# A minibinder for a Lysobacter DUF4426 protein

The target is a DUF4426 domain-containing protein from Lysobacter, or possibly one domain of it.

Target sequence: MKPWPTLGLLLLLVGCRGEPPSPPAAAQVPAPAETRVGDVIVRASTLPTMQLNEAMARSYGVERTEGSVLIVVGLRRESATGEKAIPGTVNATATDLFGRAQTITMHEVESAGYVDHVGVVPVSMPDTLRFRIRAQPQGAALATLEFHRDFFPPR

Starting binder: QERIIKTPDGYWKIIPKRRKYKNDDGDDVDVTVVIYIHYHKGRKSVQIFIFDLDNDEVVAIRPRR

Co-folded model of the target and the binder:
């Protein structure tokens, strides 16, 4: 049974300060995007592929290149003991600031006892991409996650 | 430095920690472990990034457990 929100939670509904970058932000990765449908969690993270170290790029089966962005999508089921990866399909698109949409080819990667869905999208930096993730868990309702991310060229 | 990022449905708490991390060669390297905790309607989820800030690289992305 979920508690209804407290007074403190109402303060957390104020939008974040979309402020300018802090000076040491070069390695900073934004918080993941996340949505829940029932006990299913869809979580997405992005970063330029050049920010992956070589071992991690090999593990994900992606090439580190300038002008490309990794998207990682986790499809999880929450339980009393934590989260478990669950089977399903993930379809992703990215739309740039000029309205050009791309379908992102996703593939599964198994690592450390969990499965992620991984894709790469070219980006002409600087740009902002709007991601639309459609996750179909096996035997459950479709979940949709949309978010925007800004990408800047390296310093 | 711990940060809070508000969302319409809750918030993220972001907790950076300095640690030693054993790389693929078995050497200890200094990393920043960043713990992202999402609080939403009385539930939480955790995502962890491990950064090698000297090389401006991510060395791992992990869920809790």
């Amino acid at each position: 049974m979920k508690p209804w929100p407290t007074l403190g939670l109402l303060l957390l509904l104020v939008g974040c300060r979309g402020e300018p970058p802090s000076p040491p932000a070069a390695a900073q990765v934004p918080a993941p995007a996340e949505t829940r449908v029932g006990d299913v969690i869809v979580r997405a993270s992005t970063l330029p592929t050049m920010q992956l170290n070589e071992a991690m790029a090999r593990s994900y089966g992606v090439e580190r290149t300038e002008g490309s962005v990794l998207i990682v999508v986790g499809l999880r089921r929450e339980s009393a003991t934590g989260e478990k990866a669950i089977p399903g399909t993930v379809n992703a698109t990215a739309t740039d600031l000029f309205g050009r949409a791309q379908t992102i080819t996703m593939h599964e990667v198994e690592s450390a006892g969990y499965v992620d869905h991984v894709g790469v999208v070219p980006v002409s930096m600087p740009d902002t991409l709007r991601f639309r993730i459609r996750a179909q868990p096996q035997g459950a309702a479709l979940a949709t996650l949309e978010f925007h991310r800004d990408f800047f060229p390296p310093r | 430095q711990e940060r809070i990022i508000k969302t319409p449905d809750g918030y993220w708490k972001i907790i950076p920690k300095r640690r030693k991390y054993k790389n693929d060669d078995g050497d200890d390297v200094d990393v920043t472990v960043v713990i992202y905790i999402h609080y939403h309607k009385g539930r939480k989820s955790v995502q962890i990034f491990i950064f090698d800030l000297d090389n401006d690289e991510v060395v791992a992305i992990r869920p809790r457990r």

Structures and outcomes here are computed rather than measured, and each change in binding reflects how a prediction model rates that variant's interface.

## The face and edge of the binder's sheet

Step 1 gives the binder serine in place of Tyr11 and glutamine in place of Phe49. Tyr11, on the second strand, has no lasting target contact, while Phe49, on the fourth, rests against the target's Val29. Computed binding drops sharply, and the starting design remains the template, the best so far. The variant cannot be placed reliably on the target. A polar amide probably suits valine poorly, though Ser11 may also contribute.

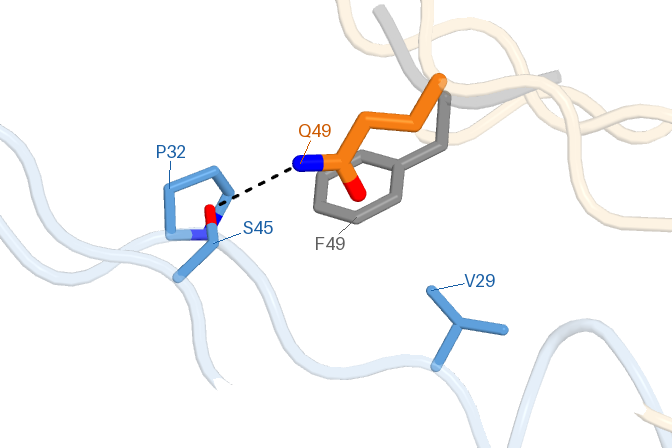
Glutamine in place of binder Phe49 near target Val29, Pro32 and Ser45, with the old side chain gray, the new one orange and target residues blue. Only one of the repeated predictions is pictured each time, with dashes for its possible hydrogen bonds; a bond that most other predictions lack is treated as absent in the text.

Step 2 puts glutamate in place of the binder's Asp24, a loop residue grazing target Ala55, and tyrosine in place of Gln47, which lies against target Pro32 and Arg43 from the fourth strand. The variant is expected to be a much weaker binder. Its position is uncertain, and crowding by the large ring is only one possible cause.

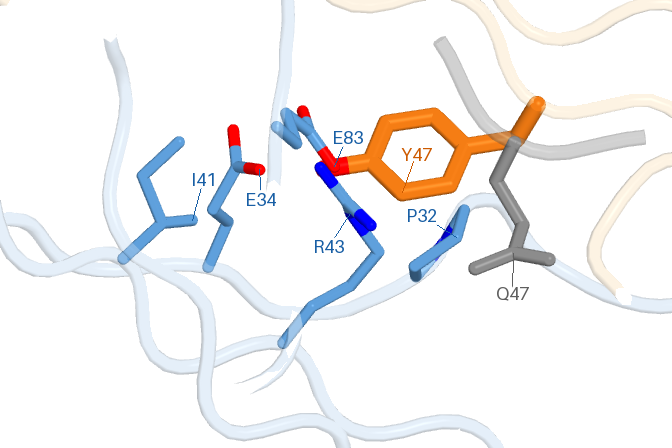
Tyrosine in place of binder Gln47, overlaid on the template's pose, near target Pro32, Glu34 and Arg43.

Step 3 changes the binder's fifth strand, with tyrosine in place of Val58 and phenylalanine in place of Ile61. Val58 touches target Leu47 and Met56 and pairs its backbone with Gln51 and Asn53; Ile61 touches Met56, and its backbone hydrogen-bonds to target Tyr114. Computed binding goes far down. No dependable arrangement emerges, perhaps because one or both rings are too bulky for a strand held so close.

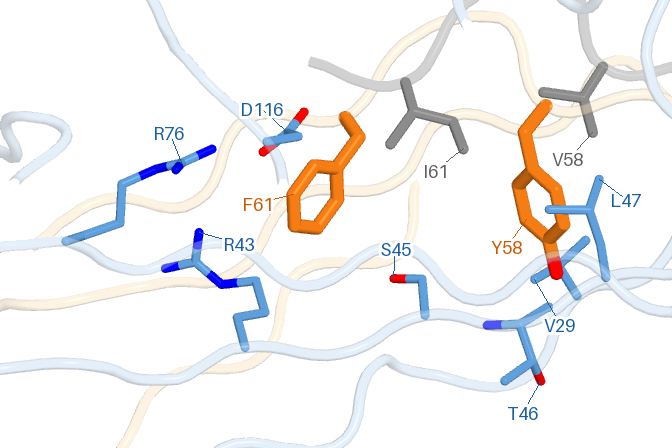
Tyrosine and phenylalanine in place of binder Val58 and Ile61, overlaid on the template's pose, near target Leu47, Arg76 and Asp116.

In step 4, the binder takes proline in place of Gln47, beside target Pro32 and Arg43, and threonine in place of Val59, which leans on target Asn53. A much weaker binder is predicted, with no settled position. Proline lacks the backbone hydrogen that strand pairing uses, so it may disrupt the sheet, but the swaps are not separated.

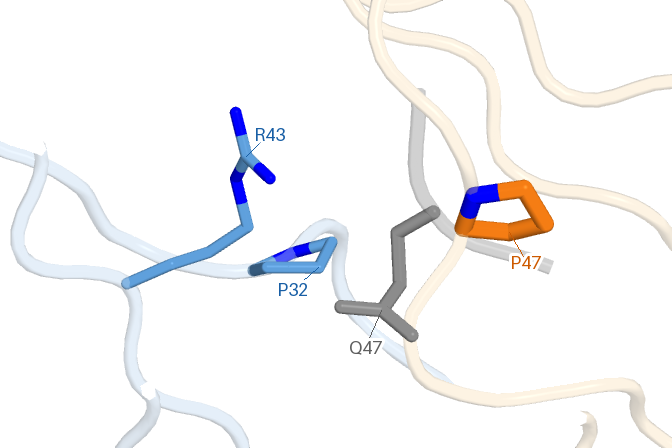
Proline in place of binder Gln47, with target Pro32 and Arg43.

Step 5 tries methionine in place of the binder's Asp24, at the fringe near target Ala55, and asparagine in place of Phe49, over target Val29. Computed binding falls steeply, and the complex is poorly defined. Both polar replacements of Phe49 accompany large losses, suggesting that Val29 prefers a nonpolar neighbor, although neither comes alone.

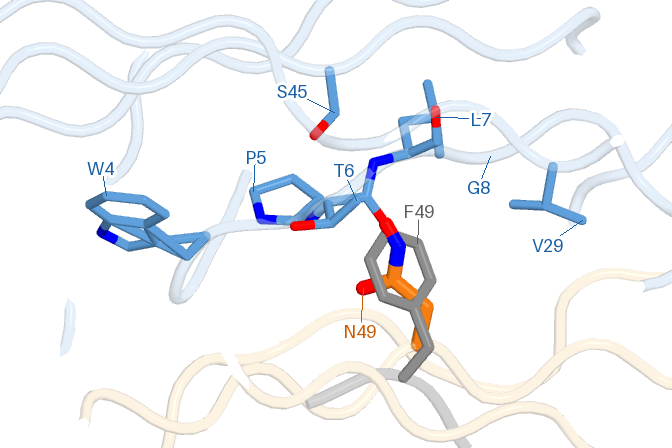
Asparagine in place of binder Phe49, with target residues including Val29 and Ser45.

## The binder's tail and inner strands

Step 6 places histidine in place of Pro63, in the binder's tail, where the proline sits against target Tyr114. The variant is expected to be a stronger binder, and it becomes the template. His63 keeps that contact, adds a backbone hydrogen bond to Tyr114, touches target Arg76 and hydrogen-bonds to target Arg43 and Asp116. A ring that can both donate and accept hydrogen bonds seems to suit this charged patch. The gain comes even though the binder's Ser45 lets go of target Arg43, and Phe49 of target Val29.

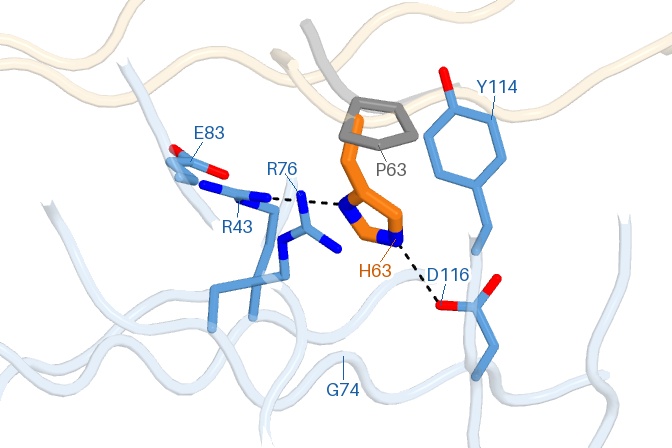
Histidine in place of binder Pro63, among target Arg43, Arg76, Tyr114 and Asp116.

Step 7 has leucine in place of the binder's Ile61, which nestles against target Met56. Computed binding goes down by a wide margin, and the binder finds no clear position. The two residues are alike in size and greasiness, so shape probably matters: isoleucine branches next to the backbone, which favors a strand and may fit Met56 better.

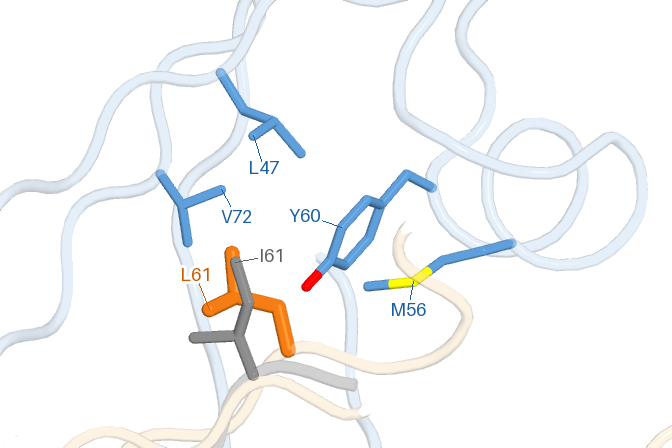
Leucine in place of binder Ile61, near target Leu47, Met56 and Tyr60.

Step 8 introduces threonine in place of Pro16, on the binder's second strand and without a regular target partner. The expected result is a far weaker binder. Thr16 finds no partner either; elsewhere, the binder's His63 gains a hydrogen bond to target Arg76 and Phe49 leaves target Ser45. These small shifts do not explain the loss.

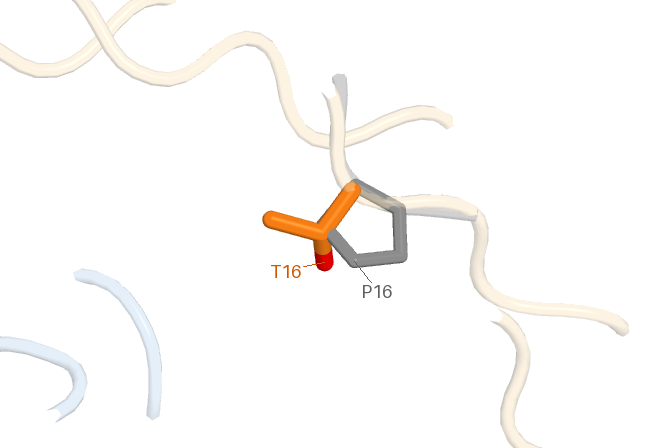
Threonine in place of binder Pro16, with no target residue close enough to draw.

## The region facing the target's Arg36

Step 9 sets arginine in place of His40, on the binder's third strand, where the histidine makes no consistent target contact. Computed binding declines heavily. With no trustworthy structure for the complex, there are no contacts to show why.

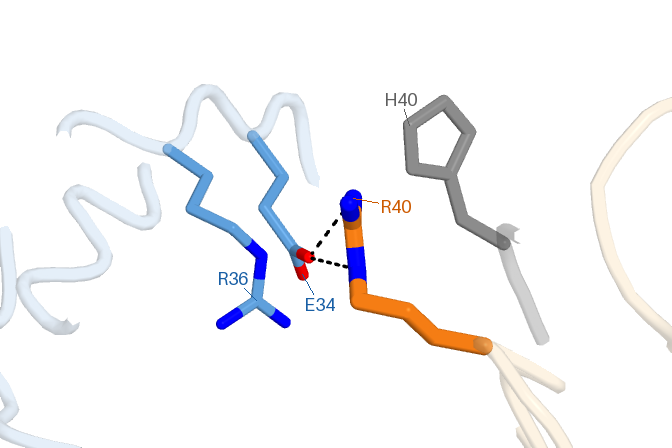
Arginine in place of binder His40, near target Glu34 and Arg36.

Step 10 combines lysine in place of the binder's Arg43 with asparagine in place of its Asp56. Arg43, on the fourth strand, forms a salt bridge with target Glu78 and lies near the like-charged Arg36; Asp56, on the fifth, skims target Pro24, Ala25 and Gln51. This variant is expected to be a much weaker binder, and its placement is unresolved. Lysine keeps the charge but may miss arginine's reach and broad hydrogen-bonding tip, though either swap could be responsible.

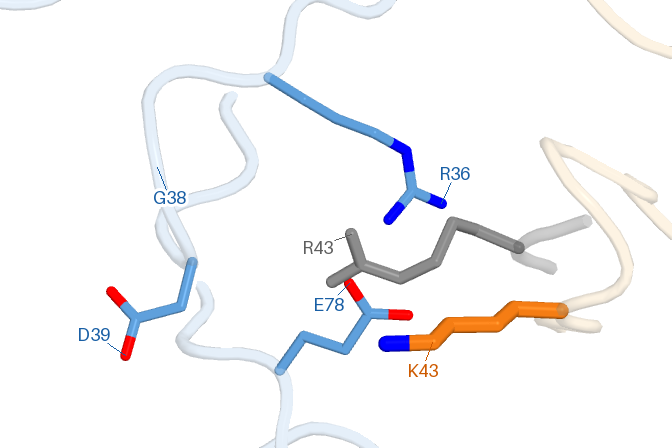
Lysine in place of binder Arg43, near target Arg36 and Glu78.

## The strand beside the target's Gln51 and Asn53

Step 11 brings threonine in place of Asn55, a binder loop residue with no stable target contact, and alanine in place of Val59, which rests on target Asn53. Computed binding goes up, and both swaps enter the template. Thr55 stays clear of the target, and Ala59 only brushes Asn53 and Met56. The binder's Ile61 now reaches target Tyr60 and its Ser45 regains target Arg43, while Val58 loses target Met56 and His63 its hydrogen bonds to target Arg43 and Asp116. A smaller side chain may let the strand settle differently, but neither swap can take the credit alone.

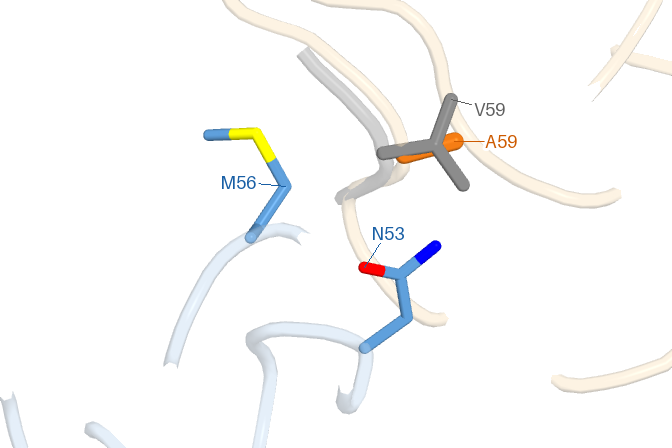
Alanine in place of binder Val59, beside target Asn53 and Met56.

Step 12 tests asparagine in place of the binder's Asp56, which now lies against target Ala25. Computed binding is essentially unchanged, so the template keeps aspartate. Asn56 makes the same contact, suggesting that the charge matters little here. This also points toward Lys43 as the trouble in step 10, albeit on a different template.

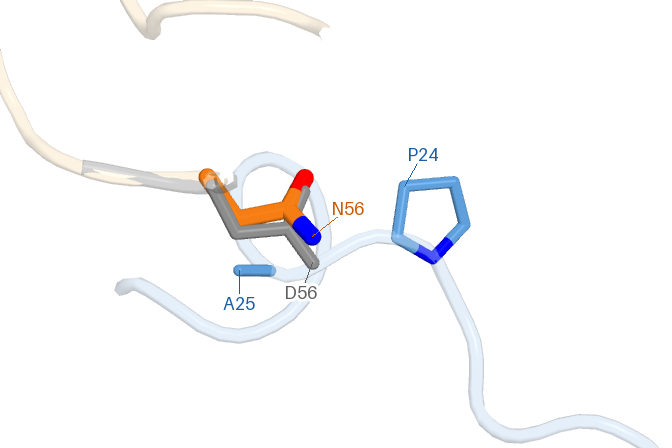
Asparagine in place of binder Asp56, next to target Pro24 and Ala25.

Step 13 again uses asparagine in place of the binder's Asp56, beside target Ala25, and adds glutamine in place of Glu57, which touches target Gln51 and Asn53 and forms a salt bridge with Arg64. The variant is expected to be a weaker binder. Gln57 lies along target Gln51, Leu52 and Asn53 without the salt bridge, and Asn56 makes only glancing contacts. Since Asn56 alone is neutral, the lost pairing with Arg64 is the likely cause.

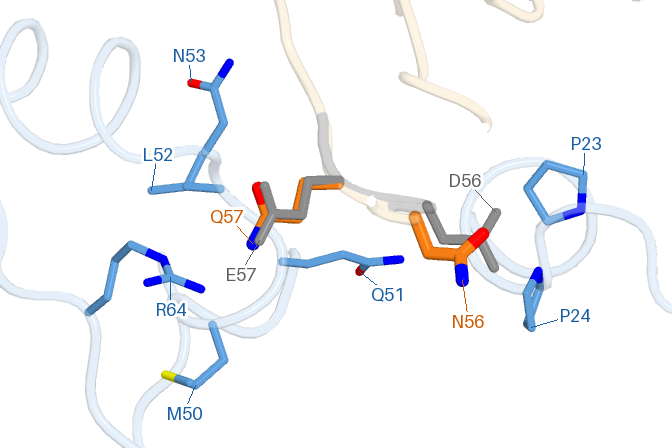
Glutamine and asparagine in place of binder Glu57 and Asp56, near target Pro24, Gln51, Asn53 and Arg64.

## From the target's Val29 to its charged strands

Step 14 alters the binder's third strand, with methionine in place of Tyr36 and arginine in place of His40. Tyr36 hydrogen-bonds to the backbone of target Val29 and covers Ala31 and Pro32, while His40 just reaches target Arg36. Computed binding rises, and this design becomes the template.

Met36 settles on target Val29 and Pro32. Arg40 forms salt bridges with target Glu34 and Glu78, despite lying against the like-charged Arg36. The binder's Arg3 takes over the hydrogen bond to the Val29 backbone, Ile14 meets target Ala31 and Ser45 bonds to target Glu83, while Trp12 and His38 pack less against target Glu34. Arg40 alone brings a large predicted loss in step 9, so its value seems to depend on context, perhaps Met36 or the swaps of step 11.

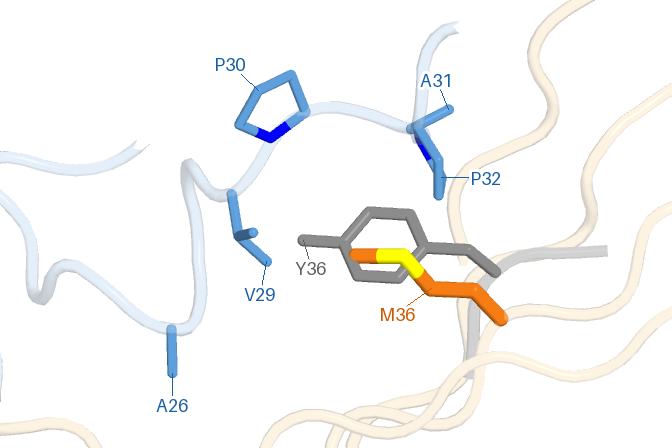
Methionine in place of binder Tyr36, near target Val29, Ala31 and Pro32.

Step 15 pairs lysine in place of the binder's Arg40, which bridges target Glu34 and Glu78, with threonine in place of Ile61, which sits on target Met56 and Tyr60. A far weaker binder is expected, and the prediction cannot locate it with any certainty. Lysine may span the glutamates poorly, and threonine keeps isoleucine's branching but offers less nonpolar surface; either could account for the drop.

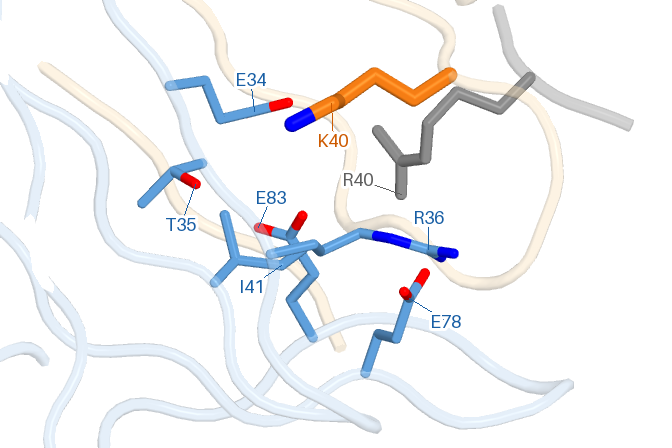
Lysine in place of binder Arg40, overlaid on the template's pose, near target Glu34, Arg36 and Glu78.

In step 16, the binder carries isoleucine in place of Val34, a third-strand residue touching target Ala26 and Val29, and arginine in place of Ser45, which hydrogen-bonds to target Arg43 and Glu83. Computed binding plunges, leaving no well-defined complex. A long, positive side chain could crowd and repel the target's Arg43, although the larger Ile34 may also fit badly.

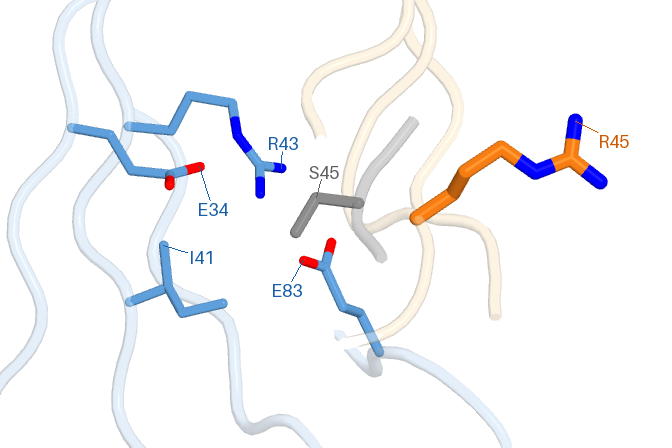
Arginine in place of binder Ser45, overlaid on the template's pose, near target Glu34, Arg43 and Glu83.

Step 17 gives the binder lysine in place of Arg40 and isoleucine in place of Arg43. Both arginines form salt bridges with target Glu78, and Arg40 also with Glu34. The variant is expected to be a much weaker binder. Lys40 stays near the positive target Arg36 without either bridge, and Ile43 hardly reaches Arg36 or Glu78. Losing the attractions while keeping the repulsion plausibly explains the result.

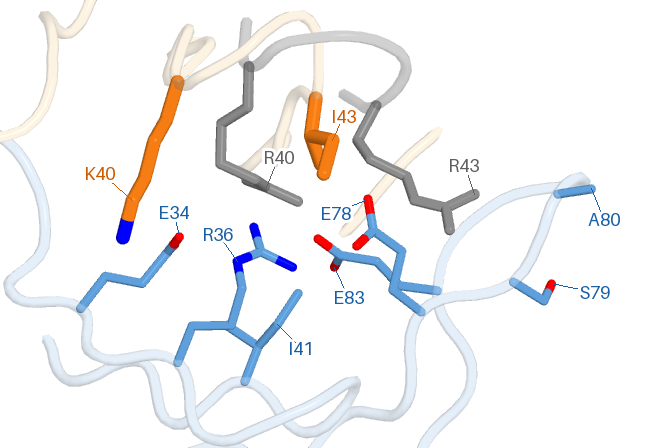
Lysine and isoleucine in place of binder Arg40 and Arg43, near target Glu34, Arg36 and Glu78.

Step 18 tries leucine in place of the binder's His63, which in this template hydrogen-bonds to target Arg76 and Asp116 and lies on Tyr114. Computed binding goes down greatly, and no convincing placement results. Leucine's side chain cannot make those bonds, supporting the idea that this patch rewards a polar partner.

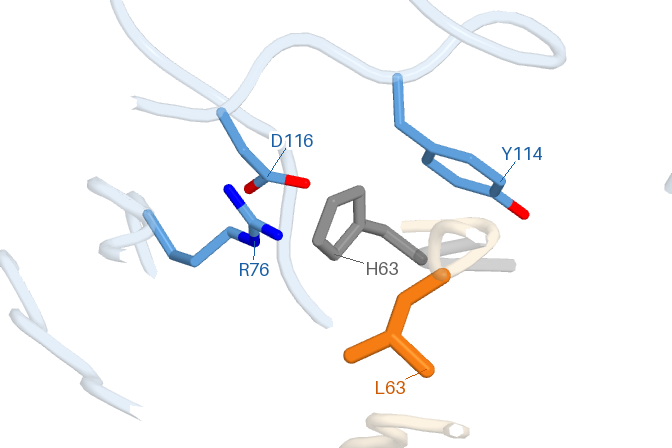
Leucine in place of binder His63, near target Arg76, Tyr114 and Asp116.

Step 19 puts glutamine in place of the binder's Arg43, the neighbor and salt-bridge partner of target Glu78. The prediction is for a far weaker binder, whose position is left in doubt. Glutamine is shorter and uncharged, so the missing salt bridge is the probable reason. The lysine variant of step 10 hints that arginine's shape matters as well.

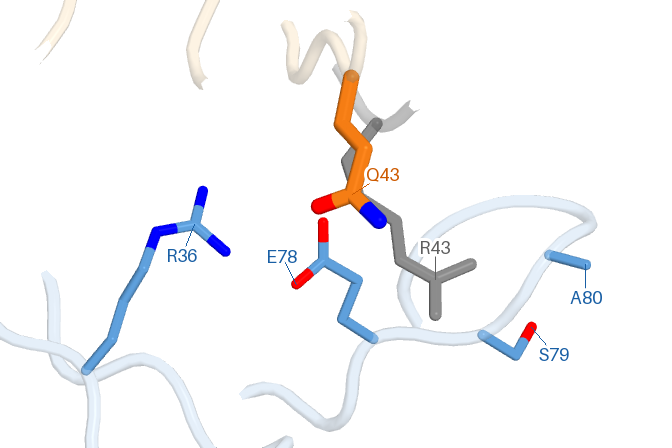
Glutamine in place of binder Arg43, near target Arg36 and Glu78.

## What the target favors

The best design is that of step 14, expected to be a much stronger binder than the start, with a confidently predicted interface. It carries Met36, Arg40, Thr55, Ala59 and His63.

Final binder: QERIIKTPDGYWKIIPKRRKYKNDDGDDVDVTVVIMIHYRKGRKSVQIFIFDLDTDEVAAIRHRR

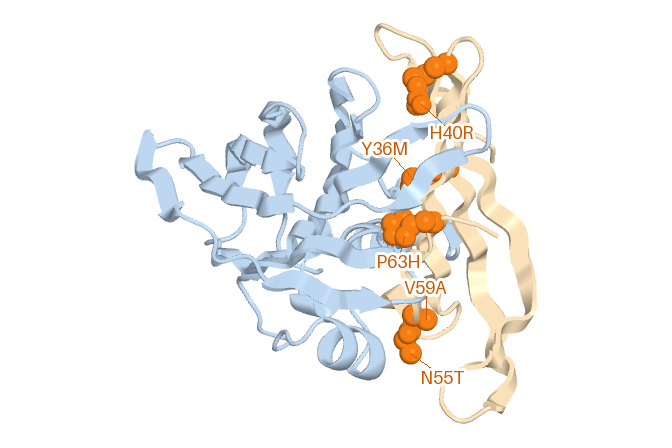
The whole final complex, with the target pale blue, the binder pale orange and side chains that differ from the start as orange spheres.

The predictions favor a largely nonpolar sheet face against the target's stretch from Ala25 to Pro32, supplied by the binder's Trp12, Ile14, Val34, Met36, Phe49 and Phe51. Along the sheet's edge, they favor Val58 pairing its backbone with target Gln51 and Asn53, glutamate at 57 facing target Arg64, and isoleucine at 61 against target Met56 and Tyr60. Binder position 56 accepts aspartate or asparagine.

The target's charged surface appears to want arginine at binder position 43 for Glu78 and, in the final context, at 40 for Glu34 and Glu78. A small polar residue at 45 suits target Arg43 and Glu83, and histidine at 63 suits Arg76, Tyr114 and Asp116.

Single swaps argue against leucine at binder position 61 or 63, glutamine at 43 and threonine at 16. Paired swaps, less conclusively, warn against polar residues at 49, tyrosine or proline at 47, aromatic rings at 58 and 61, arginine at 45, and lysine as a stand-in for arginine at 40 or 43.